Supplementary note: mutations in a 71-residue minibinder against an ester cyclase from Chloroflexota

The target is an ester cyclase from Chloroflexota; the sequence below may be one domain of it.

Target sequence: MTTYIQLTQQLHNAFSNADYDAVLALVADDIETVSYSNGYQSKGKDGFRTFFMGFASAFPDITITHRNIIASGDWVAVEFGATGTNTGTLMTPNGAAPPTGRKVEFNVCEVHEWKDGKLTRLVNYQDAMSLMAQLGLLPQPAGL

Starting minibinder sequence: MSKRERVLAHLIAHFFEVIPPKIPPEFAVKLGEAWVKMFEAGAKSEELKKKVEEAKRRLEELKRKVEEASQ

Predicted structure:
């Protein structure tokens, strides 16, 4: 029987390989998605696709490396890094921004809830200030 | 198919589902326009070129919906 640690690894490996059919096969039809860095929430596979394609469209080479993974019952907490180069269009609060060309590293913790071999809830905690700084998108101090 | 081509193919195939909900309609149009430019630059196979033409049709549909909503 495949463990939820193994399924979490399969999910993120499929995402890193841009195998989105495999990603979507691992999630429940009514999956709940929560992203605290930008206040995004959704229910259903289409909303989950919106979430993960937000990263993949801006960083088409995005690749996840797991740092720590802890499971208890139906829950998995995974700490990971993700690297990518901003060669795609980025959505910012001010609208669509052209690619910066910068290479970045995401620092992320996700909490997953599994049921009957399917992911039913994904909560994403990302260090958004670090990401914005790496992209050169933080405001400069007044001294114009 | 390369990883970047798989990303492009998925974004093209799910064009409307990938647009973030609740963004201003004019930003949705600009995002779609930026994506079409990216598709044209990145689509190297005949399969992907066909998908780019589909994405262009979906972009025109989005523009029409935005125009209708602004009335």
């Amino acid at each position: 029987m495949t463990t939820y640690i193994q399924l979490t690894q399969q999910l993120h490996n499929a995402f890193s390989n841009a195998d989105y059919d495999a990603v979507l096969a691992l999630v429940a039809d009514d999956i709940e998605t929560v992203s605290y860095s930008n206040g995004y929430q959704s229910k259903g596979k289409d909303g989950f696709r919106t979430f993960f394609m937000g990263f993949a469209s801006a960083f088409p080479d995005i690749t996840i490396t797991h740092r720590n993974i802890i499971a208890s019952g139906d829950w998995v907490a995974v700490e990971f890094g993700a690297t990518g180069t901003n060669t795609g269009t980025l959505m910012t609060p001010n609208g669509a921004a052209p690619p910066t060309g910068r290479k970045v590293e995401f620092n992320v913790c996700e909490v997953h809830e599994w049921k009957d071999g399917k992911l039913t809830r994904l909560v994403n905690y990302q260090d958004a200030m670090s990401l914005m700084a790496q992209l050169g998108l933080l405001p400069q101090p007044a001294g114009l | 198919m390369s990883k970047r081509e798989r990303v492009l193919a998925h974004l093209i195939a799910h064009f409307f589902e990938v647009i973030p909900p609740k963004i201003p309609p004019e930003f949705a149009v600009k995002l779609g326009e930026a994506w079409v430019k990216m598709f044209e630059a990145g689509a190297k196979s005949e399969e992907l070129k066909k998908k780019v033409e589909e994405a262009k049709r979906r972009l025109e549909e989005l523009k029409r919906k935005v125009e209708e909503a602004s009335q």

The structures described here are predicted, and each binding outcome is likewise computed from the modelled interface, not measured. Every mutant is compared with the baseline, meaning the best design so far.

The starting binder meets the target through two helices and the loop between them. On helix 1, Lys3, Arg4 and Arg6 reach polar groups around the target's Ser16, Asn17, Asp61, Ile62, Thr63 and Thr87. Val7, His10, Leu11, His14 and Val18 lie against a surface that includes the target's Tyr20, Arg49, Met53, Ala56, Ser57 and Pro60. Glu17 sits near the target's Asp46, a residue of the same charge. In the loop, Pro21 contacts the target's Tyr40 and Ile23 its Met91. On helix 2, Phe27, Leu31 and Ala34 face the target's Gly95, Met91 and Thr89, respectively.

The first mutant combines Val18Ala, near the end of helix 1, with Ile19Val, at the start of the loop. In the baseline, Val18 packs against the target's Arg49 and Met53, while Ile19 only grazes Thr50. By the model's reckoning, the double mutant is a weaker binder than the baseline, which stays unchanged. Neither new side chain is placed reliably, so no new contacts can be described. Both mutations remove nonpolar bulk, which may weaken packing here, but their effects cannot be separated.

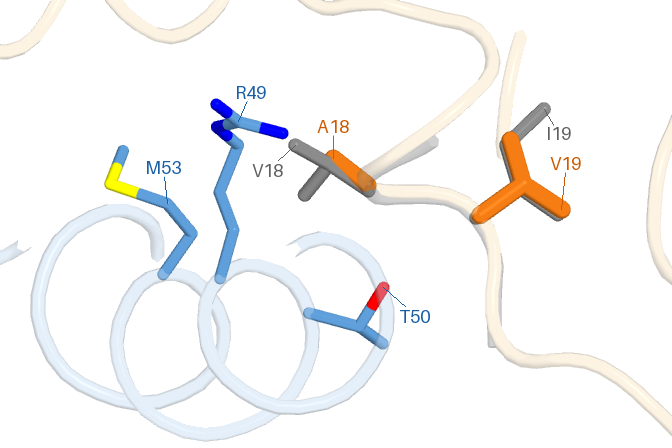
Close-up of Val18Ala and Ile19Val with the target's Arg49, Thr50 and Met53; old side chains are gray, new ones orange and target residues blue. Only one of the repeated predictions is pictured each time, with dashes for its possible hydrogen bonds; the text goes by what most predictions agree on, which may be fewer bonds.

The mutation Arg6Leu lies on helix 1. Arg6 hydrogen-bonds to the backbone of the target's Asn17 and packs against Ala18. The complex between the target and the Arg6Leu mutant is predicted to bind less tightly than the baseline, and the mutation is not kept. The position of Leu6 is uncertain in the model. A likely reason is that leucine's nonpolar side chain cannot replace arginine's hydrogen bond.

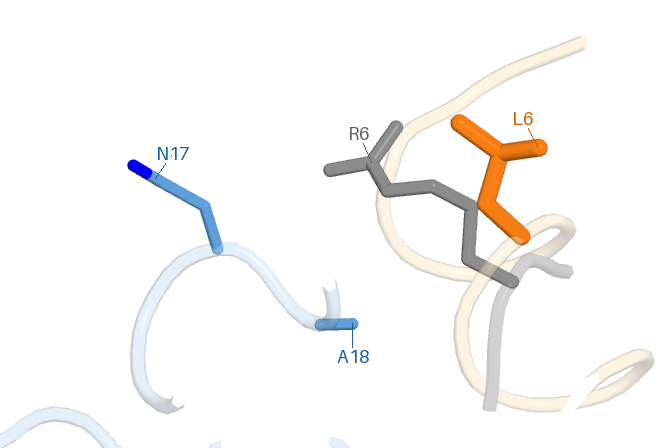
Close-up of Arg6Leu, laid onto the earlier design's pose, with the target's Asn17 and Ala18.

The next mutant pairs Lys3Glu, near the start of helix 1, with Ala34Phe on helix 2. Lys3 hydrogen-bonds to the backbone of the target's Ser16, Asp61 and Ile62 and to Thr63, and also packs on Asp61; Ala34 packs on Thr89. Our calculations indicate that the pair disfavors complex formation with the target, so the baseline stands. Neither replacement has a dependable modelled position. Glu3 would put negative charge near the target's Asp61, a plausible source of repulsion, although the contribution of Phe34 remains unresolved.

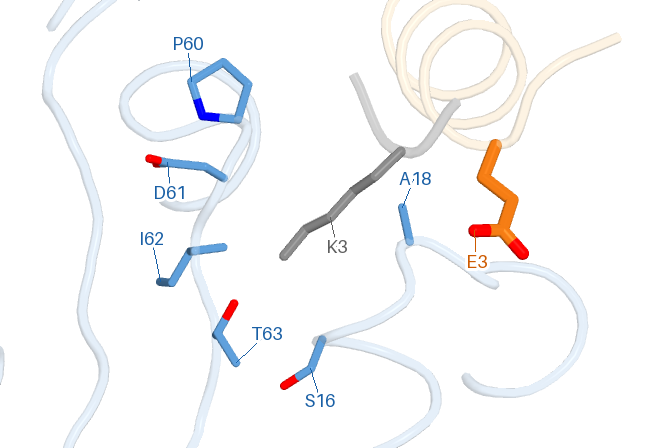
Close-up of Lys3Glu, laid onto the earlier design's pose, with the target's Ser16, Ala18, Pro60, Asp61, Ile62 and Thr63.

Leu8Tyr changes a helix 1 residue that has no steady contact with the target. Applied to this binder, Leu8Tyr is predicted to be strongly beneficial for binding the target, and it enters the baseline. Tyr8 now packs against the target's Pro60, and the binder's Arg4 also comes to rest on that proline, while Arg6 gives up its packing on Ala18. The likely gain is the aromatic ring's added contact with proline.

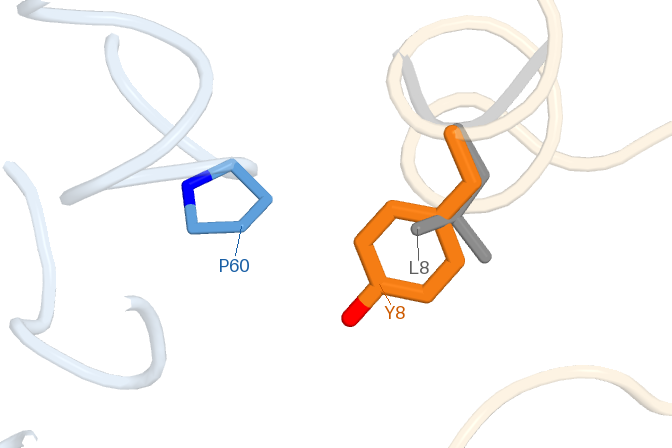
Close-up of Leu8Tyr with the target's Pro60.

Phe27Ile lies near the start of helix 2, where the baseline Phe27 packs against the target's Met91, Asn94 and Gly95. By the model's reckoning, the Phe27Ile mutant is a stronger binder than the baseline, and the mutation is carried forward. Ile27 keeps only the Met91 contact. The contact list therefore does not explain the improvement; it shows only that a smaller nonpolar side chain can still serve beside the target's methionine.

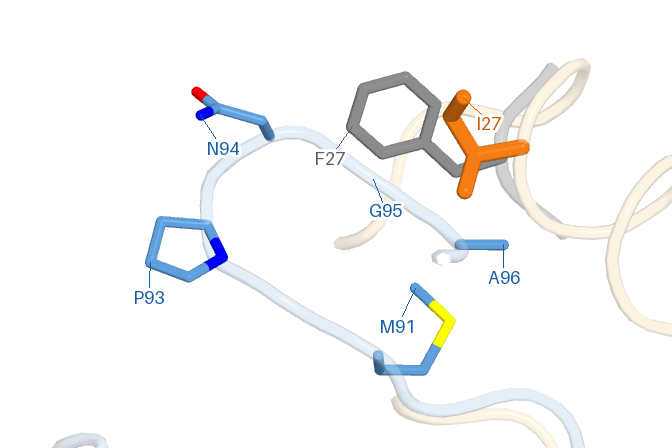
Close-up of Phe27Ile with the target's Met91, Pro93, Asn94, Gly95 and Ala96.

His14Phe replaces a helix 1 histidine that packs against the target's Arg49. The complex between the target and the His14Phe mutant is predicted to bind far less tightly than the baseline, which remains as it was. The model does not settle where Phe14 goes. The loss of a polar side chain beside a charged arginine may contribute.

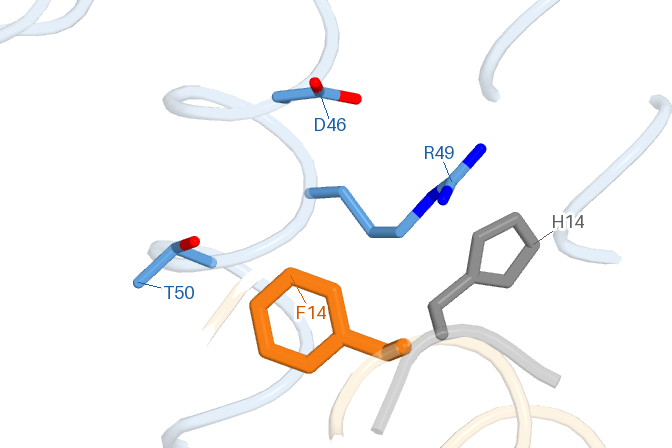
Close-up of His14Phe with the target's Asp46, Arg49 and Thr50.

His10Lys alters a central helix 1 residue. His10 packs against the target's Tyr20, Arg49 and Met53 and hydrogen-bonds to Arg49. Our calculations indicate that His10Lys strongly disfavors complex formation with the target, and the baseline is retained. No trustworthy contacts are available for Lys10. Lysine brings positive charge toward the target's positively charged Arg49, so repulsion is a reasonable inference.

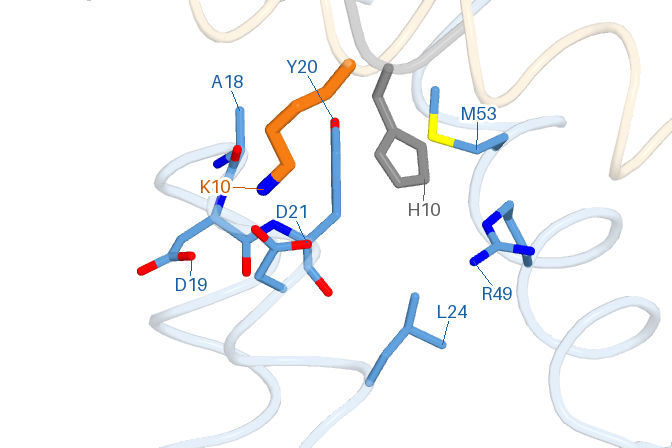
Close-up of His10Lys, laid onto the earlier design's pose, with the target's Ala18, Asp19, Tyr20, Asp21, Leu24, Arg49 and Met53.

Arg4Met affects the helix 1 arginine that packs on the target's Pro60 and hydrogen-bonds to Thr87. Applied to this binder, Arg4Met is predicted to be severely detrimental to binding the target, and it is discarded. Met4 has only slight contact with Pro60, and the binder's Tyr8 loses its packing on the same residue. Methionine cannot supply the missing hydrogen bond to Thr87, which probably accounts for part of the loss.

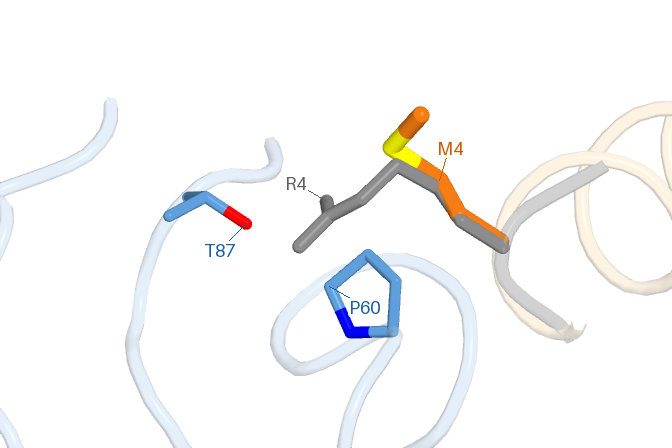
Close-up of Arg4Met with the target's Pro60 and Thr87.

The next mutant joins His14Phe to Met38Asp on helix 2. His14 packs on the target's Arg49, whereas Met38 lies only loosely near Ser57, Thr87 and Gly88. By the model's reckoning, the double mutant is a far weaker binder than the baseline, which is unchanged. Here Phe14 does pack, on Arg49, Thr50 and Met53, and Asp38 packs on Gly88 and Thr89 and hydrogen-bonds to Thr89, including its backbone. Val18 and Trp35 also gain contacts, with Asp46 and Ser57. Yet His10 loses its packing and hydrogen bond to Arg49, and Glu17 its backbone hydrogen bond to Thr50. Those losses may outweigh the gains, but the pair does not show which mutation causes them.

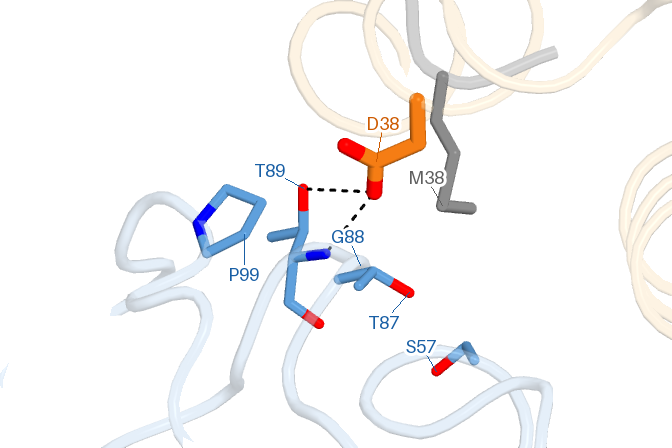
Close-up of Met38Asp with the target's Ser57, Thr87, Gly88, Thr89 and Pro99.

Glu17Asn, late in helix 1, is combined with Ala34Asp on helix 2. Glu17 sits close to the like-charged Asp46 of the target while its backbone hydrogen-bonds to Thr50; Ala34 has only marginal contact with Thr89. The complex between the target and the double mutant is predicted to bind more tightly than the baseline, and both mutations are carried forward. Asn17 retains the backbone hydrogen bond, and Asp34 packs on and hydrogen-bonds to Thr89. Relief of charge repulsion and the new polar contact could both help, but this mutant cannot apportion the credit.

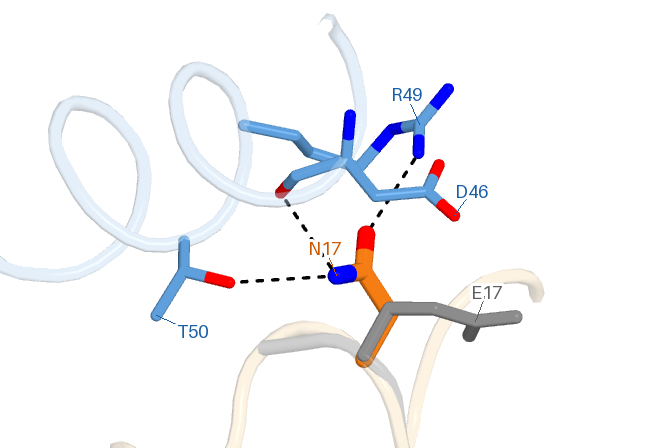
Close-up of Glu17Asn with the target's Asp46, Arg49 and Thr50.

Met38Tyr returns to helix 2, where Met38 lies loosely near the target's Ser57, Pro60, Thr87 and Gly88. Our calculations indicate that Met38Tyr strongly disfavors complex formation with the target, so methionine stays in the baseline. Tyr38 cannot be located with confidence. Its larger, rigid ring may be harder to accommodate than methionine's flexible chain.

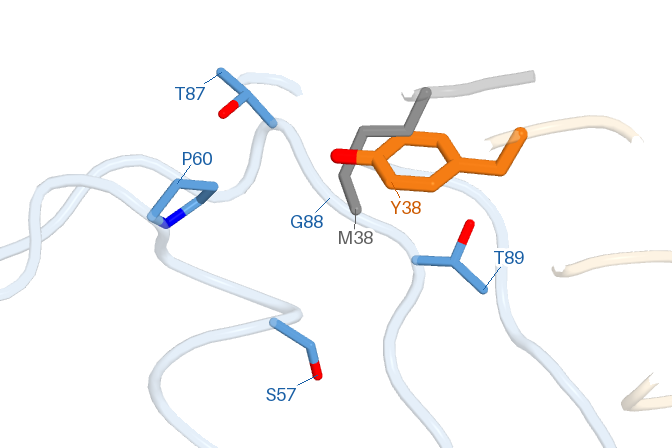
Close-up of Met38Tyr with the target's Ser57, Pro60, Thr87, Gly88 and Thr89.

Trp35Tyr changes the helix 2 tryptophan that packs on the target's Ser57. Applied to this binder, Trp35Tyr is predicted to be highly detrimental to binding the target, and the baseline keeps tryptophan. Tyr35 still packs on Ser57 and even adds a hydrogen bond to it. Elsewhere, however, Asn17 loses its backbone hydrogen bond to Thr50, and Val18 its packing on Arg49 and Met53. The smaller aromatic side chain may support the overall arrangement less well.

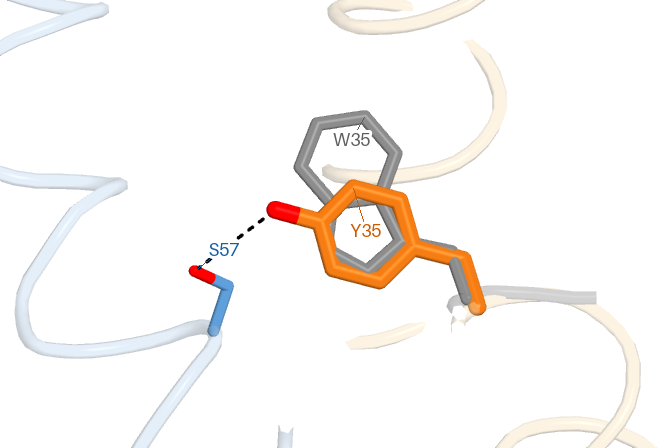
Close-up of Trp35Tyr with the target's Ser57.

Arg4Glu and Asn17Glu are made together on helix 1. Arg4 packs on the target's Pro60 and hydrogen-bonds to Thr87; Asn17 makes a backbone hydrogen bond to Thr50. By the model's reckoning, this double mutant is a weaker binder than the baseline, and neither mutation is kept. Glu4 still packs on Pro60 but lacks the Thr87 hydrogen bond. Glu17 keeps the backbone bond to Thr50 but restores the like charge near the target's Asp46. Either change could contribute.

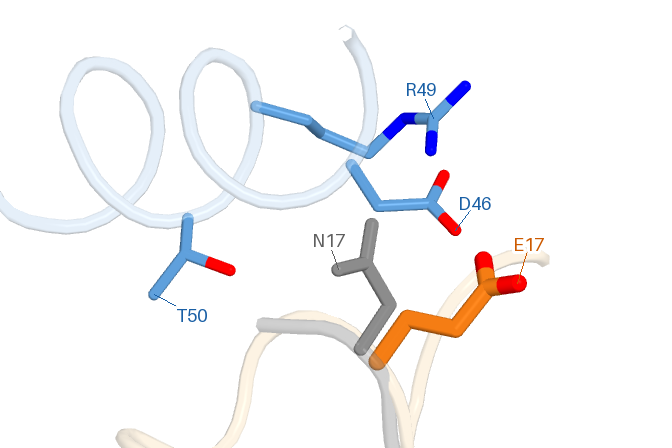
Close-up of Asn17Glu with the target's Asp46, Arg49 and Thr50.

His14Phe is now tested alone in the current baseline, which carries Asn17 and Asp34. His14 again packs on the target's Arg49. The complex between the target and this mutant is predicted to bind much less tightly than the baseline, so histidine remains. Phe14 once more lacks a reliable position. As before, losing polarity next to Arg49 is a plausible cause.

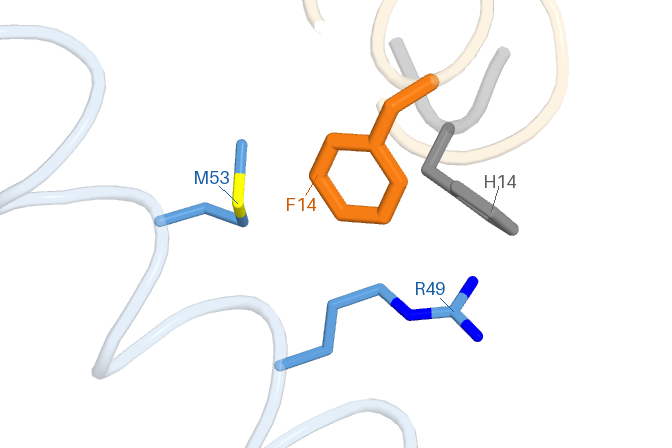
Close-up of His14Phe with the target's Arg49 and Met53.

Met38Asp is likewise tested alone, replacing the methionine loosely placed near the target's Ser57, Pro60, Thr87 and Gly88. Our calculations indicate that Met38Asp strongly disfavors complex formation with the target, and the baseline does not change. Asp38 makes no lasting contact with the target. The binder's Pro20 gains packing on Thr50, but Ile23 loses Met91. A charged side chain may simply suit this position less well than a nonpolar one.

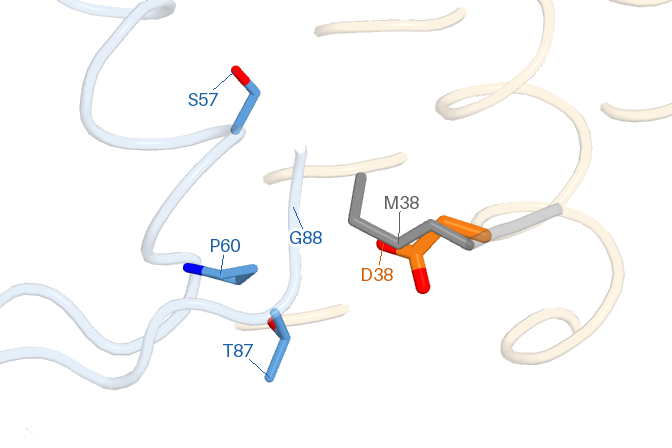
Close-up of Met38Asp with the target's Ser57, Pro60, Thr87 and Gly88.

Lys3Asn revisits the lysine that hydrogen-bonds to the backbone of the target's Ser16, Asp61 and Ile62 and to Thr63, while packing on Asp61. Applied to this binder, Lys3Asn is predicted to be severely detrimental to binding the target, and lysine is retained. The model gives no dependable contacts for Asn3. Asparagine is shorter and uncharged, so it probably cannot replace lysine's reach and positive charge near Asp61.

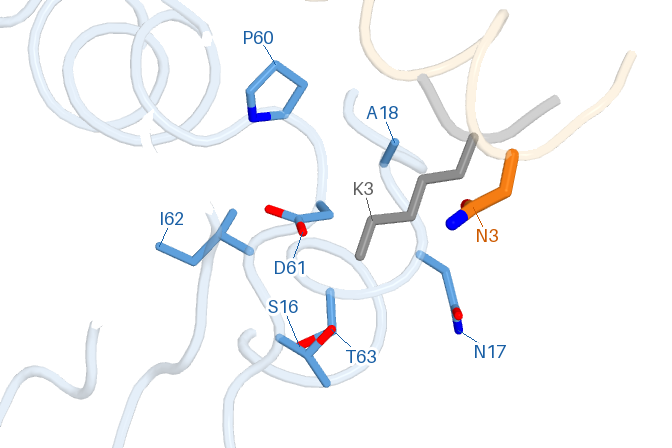
Close-up of Lys3Asn, laid onto the earlier design's pose, with the target's Ser16, Asn17, Ala18, Pro60, Asp61, Ile62 and Thr63.

Asp34Leu replaces the helix 2 aspartate that packs on and hydrogen-bonds to the target's Thr89. By the model's reckoning, the Asp34Leu mutant is a far weaker binder than the baseline, which again stands. Leu34 is not confidently positioned. Leucine's side chain cannot hydrogen-bond to Thr89, a likely part of the penalty.

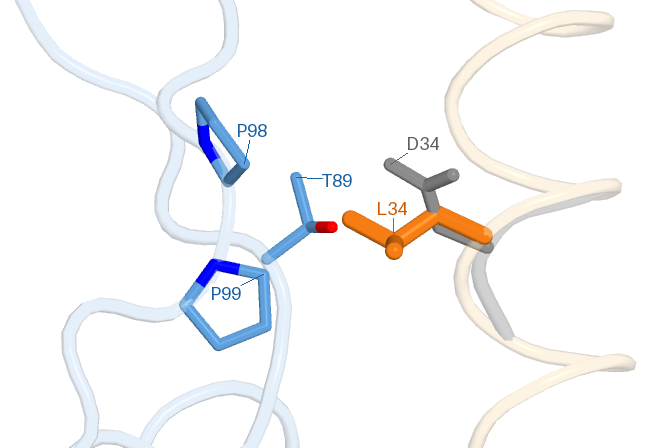
Close-up of Asp34Leu, laid onto the earlier design's pose, with the target's Thr89, Pro98 and Pro99.

The overall best design is therefore the baseline carrying Leu8Tyr, Phe27Ile, Glu17Asn and Ala34Asp, predicted to bind far more strongly than the starting binder.

Final minibinder sequence: MSKRERVYAHLIAHFFNVIPPKIPPEIAVKLGEDWVKMFEAGAKSEELKKKVEEAKRRLEELKRKVEEASQ

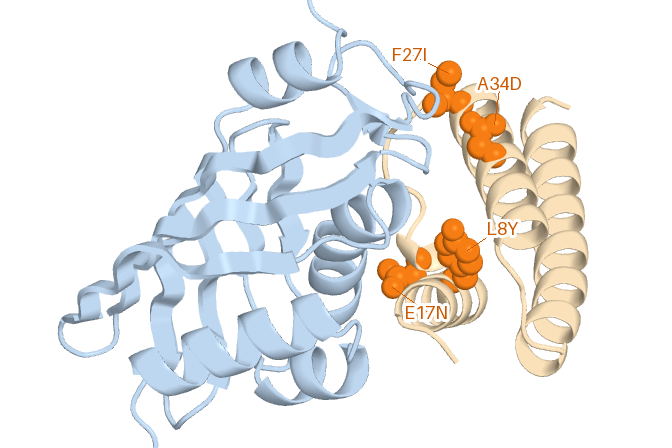
The whole final complex, with the target pale blue, the binder pale orange and the side chains that differ from the start shown as orange spheres.

For this target, the predictions favor a helix 1 that combines polar anchors with close packing. Position 3 favors lysine, whose positive charge suits the surroundings of the target's Asp61; asparagine alone is strongly disfavored, and glutamate fares poorly in a pair. Position 4 favors arginine, which reaches both Pro60 and Thr87, and position 6 favors a side chain able to hydrogen-bond to the backbone of Asn17. Tyrosine at position 8 has the clearest support as an improvement, through packing on Pro60. Histidine is favored at positions 10 and 14 near Arg49; lysine at the former and phenylalanine at the latter are best avoided.

At position 17, the predictions lean toward neutral asparagine over glutamate near the target's Asp46, although glutamate was never compared with it in isolation. Keeping valine at position 18 is similarly tentative, because its only test also altered position 19. On helix 2, isoleucine is favored over phenylalanine at position 27, beside Met91, for reasons the contacts leave open. Aspartate at position 34 is favored over leucine near Thr89, but its advantage over alanine was seen only alongside Glu17Asn. Tryptophan at position 35 and methionine at position 38 are best kept: even a new hydrogen bond does not rescue tyrosine at the former, and neither tyrosine nor aspartate suits the latter. More broadly, an added contact is a poor guide if it comes at the expense of the surrounding interface.